# Interface replacements in a minibinder against GTP-binding protein Era

Target, GTP-binding protein Era from Acetobacteraceae: MFYGLKTGFWVRATLRHLNQNGLVAVLAHKGDEDAGSVFIVLNGRDGKIAVVREQGATWHRQAFEDNGEESAMVQATAYLERQKRYDPDLWIIEVDVLDSAHPLENEMPTRRFSRDD

Starting binder: SDEERLRKLKIFGEILIPMVPDEKIKQEMMAEHKKLVEEGDLEGLPKLIEEAEKQYKEAMKMMEEAKKKLGLN

The predicted pose of the binder on its target:
């Protein structure tokens, strides 16, 4: 049995929370209000980008940095476009951070919480 | 574990209950949340958090209906 919040409510509460704590956070892509998966993009002043995605009841982090062929932004954009093709119901939040390694996962649980996990 | 579930439900309430628009209801729910966390009530906490979602949804529905009436001229 899951404790599941509707995604739209969780996203809006999370945006409010992040902005109140001094981070610039915006909604970049709106998904399904009830069940969409959440992706959070950390735009680092360090020139790196991390994408923290909801994966079941946990977070998964994917890092991007310049590699001599493509910028972090081009790589992250391509990744997000692929994810949108696989799941058009997903949501994207973008957050400006000093360091793309900011441990956002420790500050917020996922919107789903299994009793059996 | 029950400890991890309690931690997650504590954080959920701290992020989500402030979304409740009615200040009196919000403060009552914050107080109840604190009490349930202190008691370790893993059955009551999800219900309280779901009630916060319900309060927010009802308030947003009322606000959207009011906007439509104004926009209809």
């Amino acid at each position: 049995m899951f404790y599941g919040l509707k995604t739209g409510f969780w996203v809006r509460a999370t945006l409010r929370h992040l902005n109140q704590n001094g981070l610039v956070a915006v909604l970049a892509h709106k998904g399904d209000e009830d069940a969409g998966s959440v992706f959070i993009v950390l735009n680092g002043r360090d020139g790196k980008i991390a994408v923290v995605r909801e994966q079941g009841a946990t977070w998964h982090r994917q890092a991007f940095e310049d590699n001599g062929e493509e910028s972090a932004m081009v790589q992250a954009t391509a990744y997000l476009e692929r994810q949108k093709r696989y799941d058009p119901d997903l949501w994207i939040i973008e957050v400006d951070v000093l360091d793309s390694a900011h441990p956002l996962e420790n500050e917020m649980p996922t919107r789903r919480f299994s009793r059996d996990d | 574990s029950d400890e991890e579930r309690l931690r997650k439900l504590k954080i959920f309430g701290e992020i989500l209950i402030p979304m409740v628009p009615d200040e009196k209801i919000k403060q009552e729910m914050m107080a109840e949340h604190k009490k349930l966390v202190e008691e370790g009530d893993l059955e009551g906490l999800p219900k309280l958090i779901e009630e916060a979602e319900k309060q927010y949804k009802e308030a947003m529905k009322m606000m959207e209906e009011a906007k439509k009436k104004l926009g209809l001229n």

All structures and binding effects here were computed and would need experimental confirmation.

## Helix 1 and its surroundings

In round 1, applying R7P and L42F to the starting binder lowered predicted binding. Binder R7 had only grazed target N106, and loop residue L42 had made no lasting contact. The variant could not be placed reliably. Proline may have disturbed helix 1, though neither replacement was tested alone.

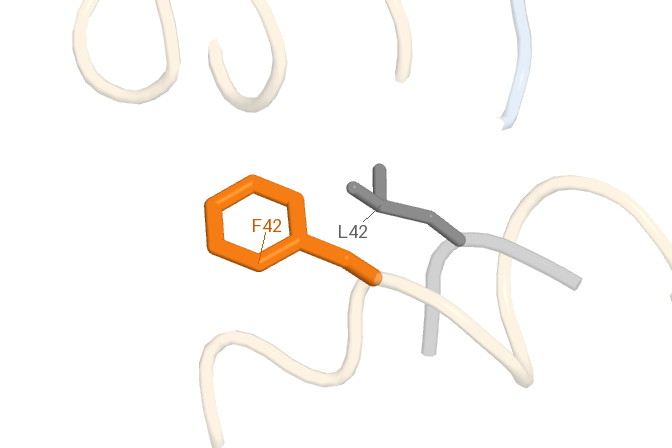
Binder L42F, with the old side chain gray and the new one orange; target residues, blue in close-ups, were too distant to draw. In every panel, a dashed line is a polar contact in that particular model; the description keeps to bonds found in a majority of the models.

When the starting binder took on I15V and L42Y in round 2, its predicted engagement with the target was impaired. Binder I15 had rested against target A13 and H17. The shorter valine may have covered them less well, but no dependable pose emerged to check this.

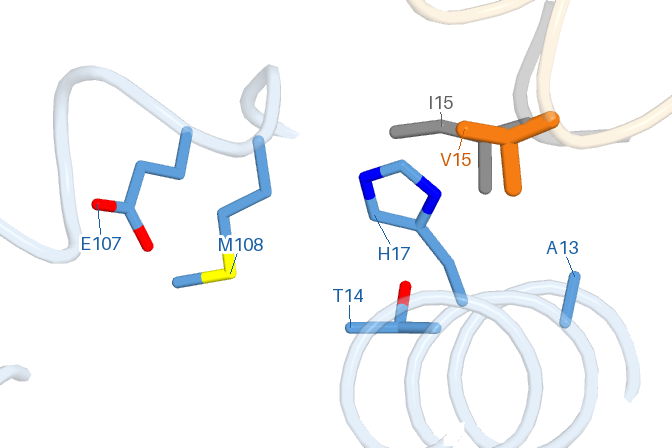
Binder I15V with target A13, T14, H17, E107 and M108.

With M19D and A52W introduced in round 3, modelled affinity fell. Binder M19 had lain across target F9, R12, A13 and R16, while binder A52 had just reached target F9. The new pose was uncertain. Aspartate could complement the arginines' charge, but probably lacked the reach and nonpolar surface to stand in for methionine.

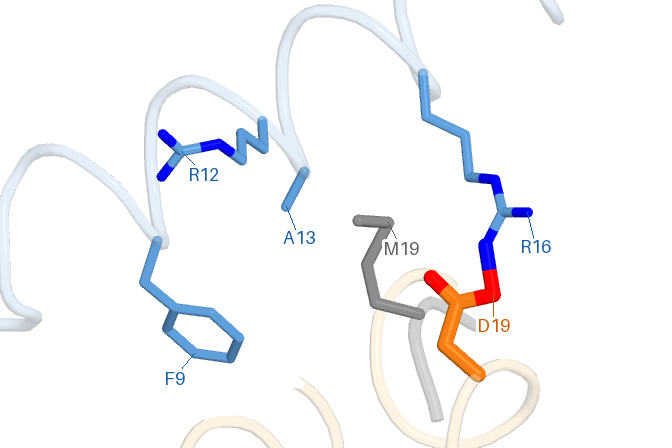
Binder M19D with target F9, R12, A13 and R16.

For M19E and E53S in round 4, predicted binding went down sharply, and the pose was unresolved. Besides losing the methionine, the binder lost E53, which had touched target K6 and F9 and hydrogen-bonded to the K6 backbone. Weakening both helices around target F9 may explain the size of the drop.

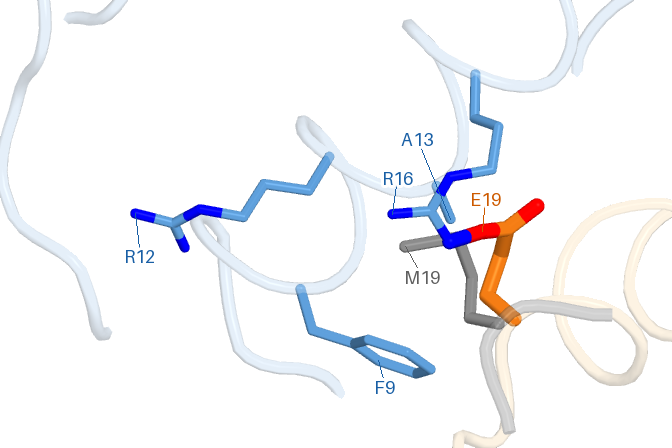
Binder M19E with target F9, R12, A13 and R16.

With K8F and I11M in round 5, computed affinity fell steeply. Both original residues had leaned on target P109, and binder K8 had also met target F113. A rigid ring and a longer neighbor might have crowded that patch, although the model offered no trustworthy arrangement.

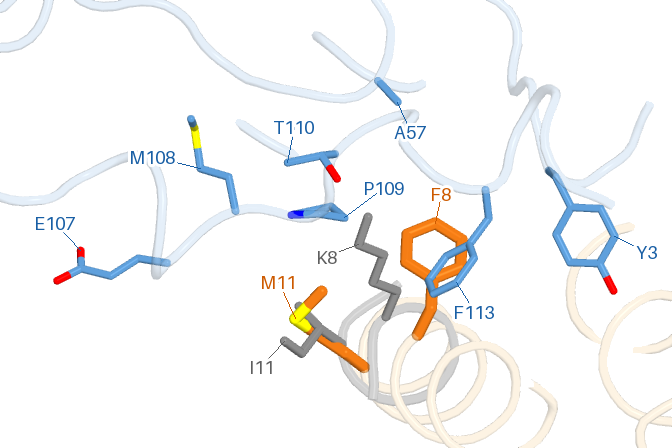
Binder K8F and I11M near target A57, M108, P109, T110 and F113.

After K8L and I15V in round 6, predicted affinity was lower. These replacements shortened side chains that had faced target P109 and F113, and target A13 and H17, respectively. Lost reach was a plausible cause, but the new contacts could not be established.

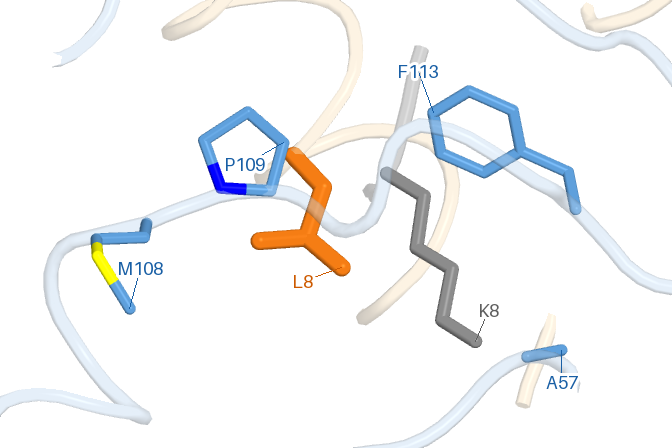
Binder K8L with target A57, M108, P109 and F113.

When I11M and L16W were applied in round 7, modelled binding went down. Binder I11 had touched target P109, and binder L16 had sat against target L5 and F9. Tryptophan may have been too bulky for that space, though no firm pose showed a clash.

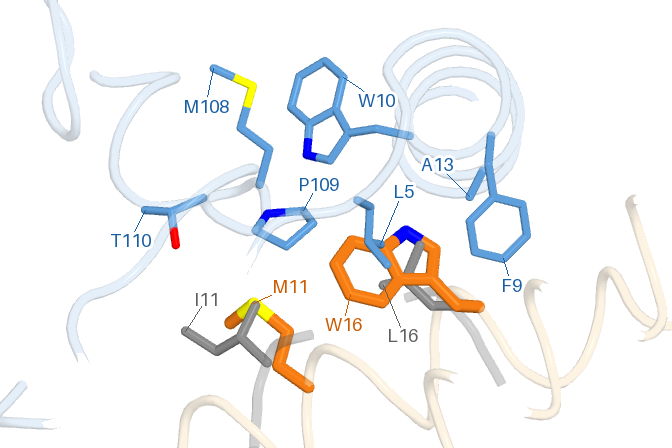
Binder L16W and I11M near target L5, F9, W10, A13 and P109.

Once the binder took on R7I and A52E in round 8, its expected engagement was severely impaired. The original residues had only brushed target N106 and F9, and the variant's placement was unreliable, so contacts explained little. An acid beside the nonpolar patch at target F9 may have been costly.

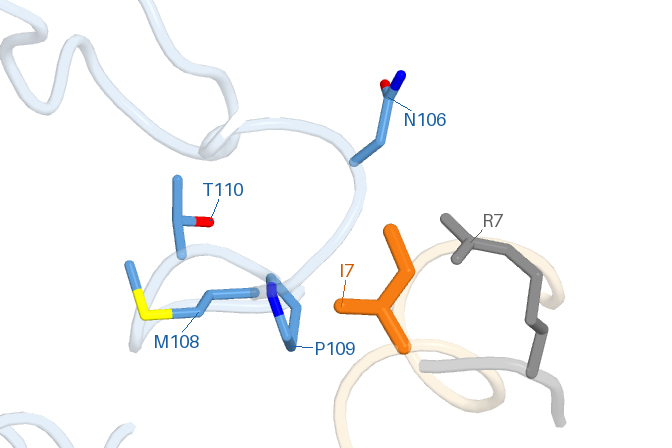
Binder R7I, laid onto the earlier design's pose, with target N106, M108, P109 and T110.

With K8L and F12Y introduced in round 9, predicted affinity dropped. Binder F12 had contacted target L5, P109, T110 and R111, sharing P109 with binder K8. Tyrosine's hydroxyl may have fitted poorly, or the lysine may have been missed; the pose was too uncertain to tell. The starting sequence remained the working design.

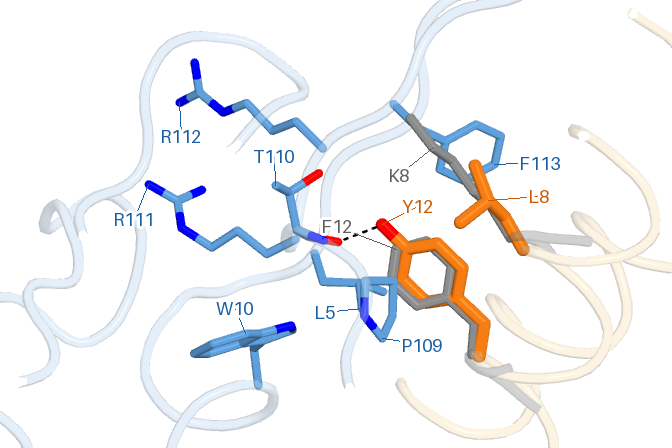
Binder F12Y and K8L near target L5, W10, P109, T110, R111 and F113.

## Helix 3 and the target's N-terminal loop

For E50K and K57F in round 10, predicted binding went up. Binder E50 had lacked a stable partner, whereas K50 lay against target F2 and hydrogen-bonded to the backbone of target G4. Binder K57 had held a positive charge near target K6; F57 instead packed against that lysine and target F9.

Trading likely repulsion for nonpolar contact and adding a hydrogen bond could both have helped, but their contributions were not separated. Both replacements entered the working design.

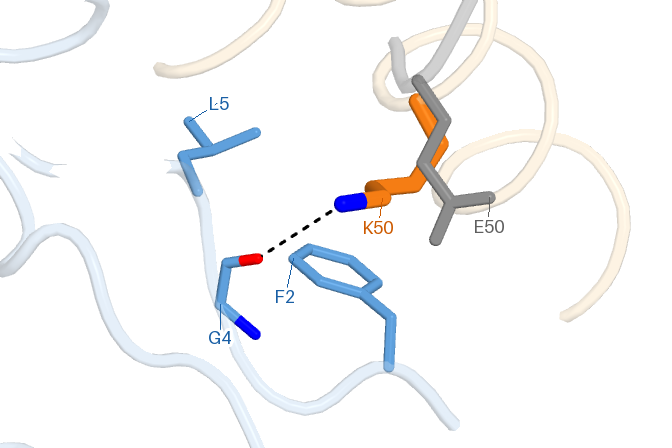
Binder E50K with target F2, G4 and L5.

## The shared face of helices 1 and 3

With K8W and P46V in round 11, computed affinity fell below that of the new working design. Binder W8 kept the lysine's contact with target P109 and added M108, but binder I11 lost P109, suggesting that the large ring displaced its neighbor. Binder position 46 also switched from target F2 to Y3, so either replacement could have been responsible.

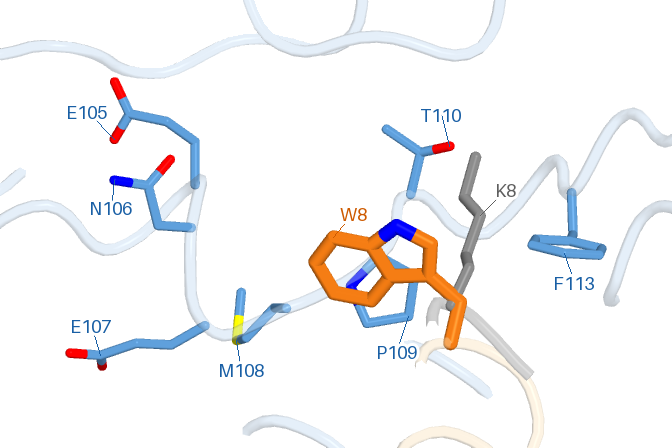
Binder K8W near target N106, E107, M108, P109 and F113.

After R7E and L16Q in round 12, predicted affinity was about the same. Binder E7 lost the hydrogen bond that R7 had been making to the backbone of target N106. Binder Q16, polar but near leucine in size, still touched target L5 and F9. Binder I49 and K50 gained target F113, and binder E53 gained packing with target K6, perhaps offsetting the loss. Neither replacement was kept.

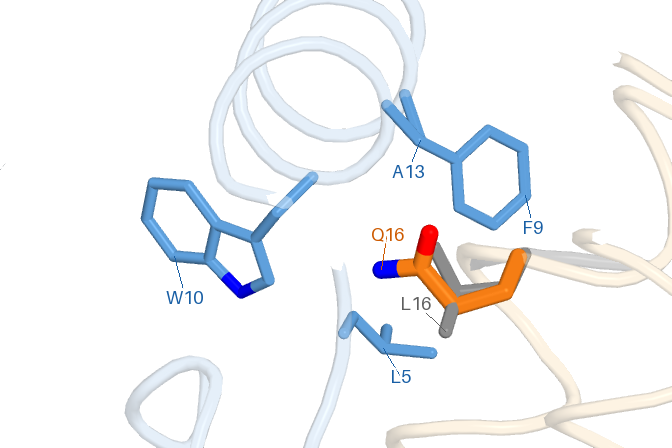
Binder L16Q with target L5, F9, W10 and A13.

Applying A52R and E53L in round 13 reduced modelled binding. Neither new side chain held on to the target, so binder E53's packing with target L5 and F9 and its hydrogen bond to the target K6 backbone were gone. The pose shifted, bringing binder I15 and L16 onto target W10 while binder F12 left target L5. Together with round 4, this suggested that E53 helped position helix 3, although it was never replaced alone.

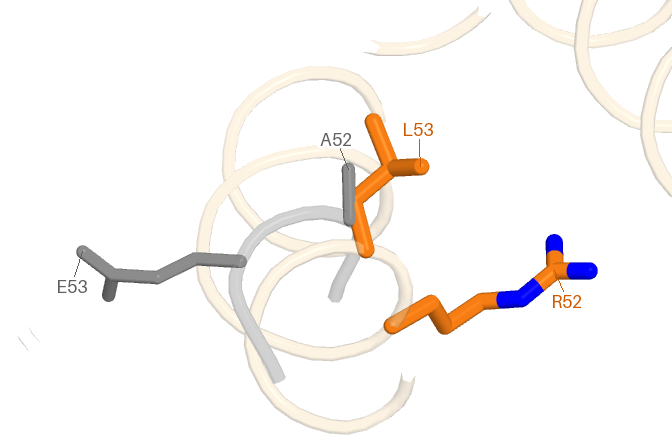
Binder E53L and A52R, with the old binder laid onto the new pose and no target residue near enough to draw.

When the binder took on L16F and A52L in round 14, its predicted engagement weakened. Binder F16 reached target W10 and A13 as well as L5 and F9, while binder L52 found no consistent partner. Elsewhere, binder K8 lost target P109 and binder L9 lost target F113. The larger ring may have gained local contact at the expense of the rest of helix 1.

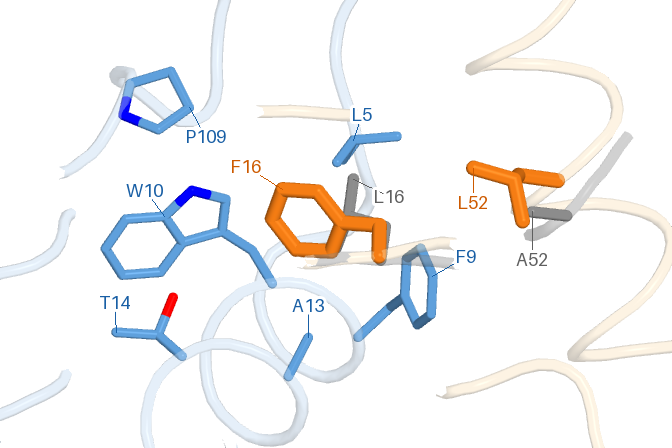
Binder L16F and A52L with target L5, F9, W10, A13, T14 and P109.

## Helix 1 between the target's helix and C-terminal loop

With L16V alone introduced in round 15, predicted affinity rose greatly. Binder V16 kept target F9 but gave up target L5, and binder K8 lost target P109. Meanwhile, binder I49 and K50 met target F113, and binder R5 no longer sat near the like charge of target R115.

A smaller side chain may have let both helices settle better. That would fit the losses in variants carrying tryptophan or phenylalanine here, and the level result with glutamine. The new F113 contacts were unlikely to be the whole explanation, since round 12 had gained them too. L16V joined the working design.

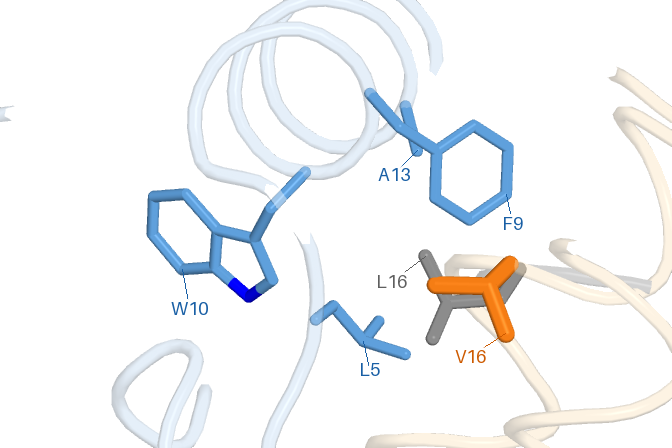
Binder L16V with target L5, F9, W10 and A13.

For P18F in round 16, computed binding went down by a wide margin. Like the proline, binder F18 rested on target R16, and its backbone added a hydrogen bond to that residue. Binder R5 also gained target D117. These contacts did not explain the loss, and the proline stayed.

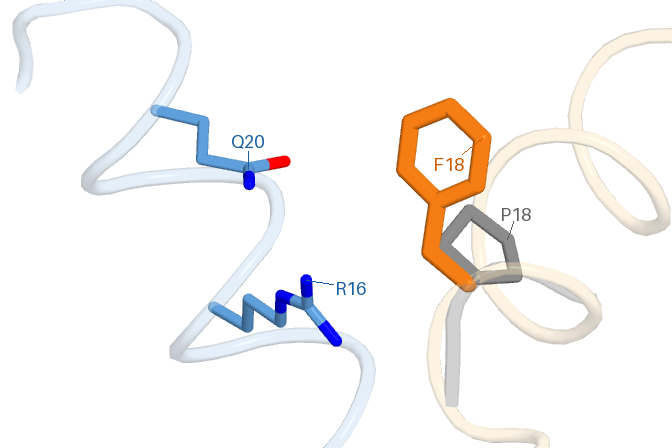
Binder P18F with target R16 and Q20.

With L9F and F12L in round 17, the binder's predicted affinity rose. Binder F9 contacted target F113 as the leucine had, now pairing two aromatic side chains. Binder L12 retained target L5, P109 and F113 but released W10 and R111. Binder K8 regained target P109 and hydrogen-bonded to target T110 and the R112 backbone, while binder I11 lost target E107.

Moving bulk from position 12 to position 9 may have let the target's loop fit more closely around the lysine. Both replacements were carried forward, with the gain attributable only to the pair.

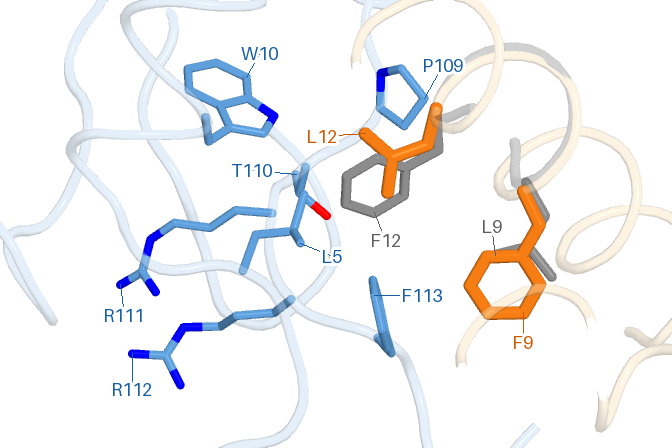
Binder F12L and L9F near target L5, P109, T110, R112 and F113.

After P18Y in round 18, modelled affinity was essentially unchanged. Binder Y18 lay against target R16 just as the proline had, and it was not adopted. Tolerance of tyrosine argued against blaming the phenylalanine result simply on ring size or the loss of proline; the contacts left the difference unexplained.

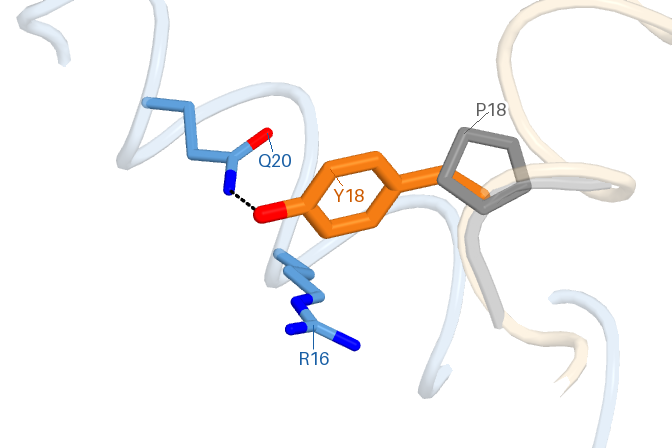
Binder P18Y with target R16 and Q20.

## The whole interface

The best design overall combined L9F, F12L, L16V, E50K and K57F. It was predicted to bind far better than the starting binder, and its interface was modelled with confidence.

Final binder: SDEERLRKFKILGEIVIPMVPDEKIKQEMMAEHKKLVEEGDLEGLPKLIKEAEKQYFEAMKMMEEAKKKLGLN

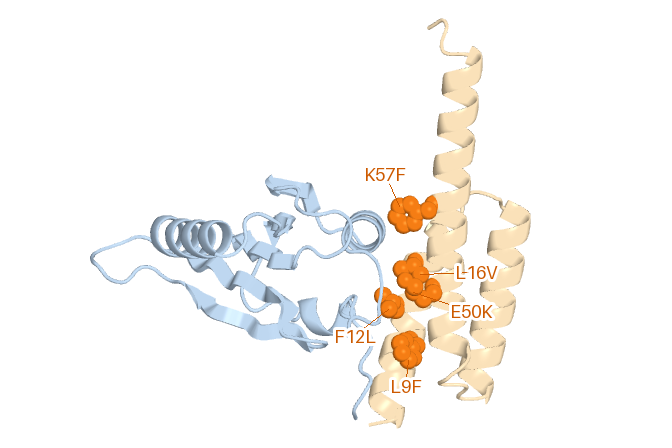
The final complex, with the target pale blue, the binder pale orange and side chains that differ from the start as orange spheres.

On binder helix 1, the predictions favored a nonpolar face with compact side chains at its center. Binder V16 met target F9 and gave the clearest single improvement. Binder I15 covered target A13 and H17, and binder M19 spanned target F9, R12 and A13. Binder F9, I11 and L12 served the patch at target P109 and F113, where binder K8 supplied both a long carbon chain and a hydrogen-bonding tip.

On helix 3, the predictions favored long polar side chains that could reach the target's backbone: binder K50 for target G4, and binder E53 for target K6. Beside them, the binder's aromatic Y56 and F57 lay against target F9, and its nonpolar P46 and I49 against target F113.

The predictions argued against phenylalanine at binder position 18. On evidence from paired replacements only, they also disfavored large rings at 16, acids at 19, nonpolar substitutes for K8, larger residues at 52, loss of E53, and a positive charge at 57 beside target K6. Overall, they favored side chains sized to let both helices sit well over those that merely touched more of the target.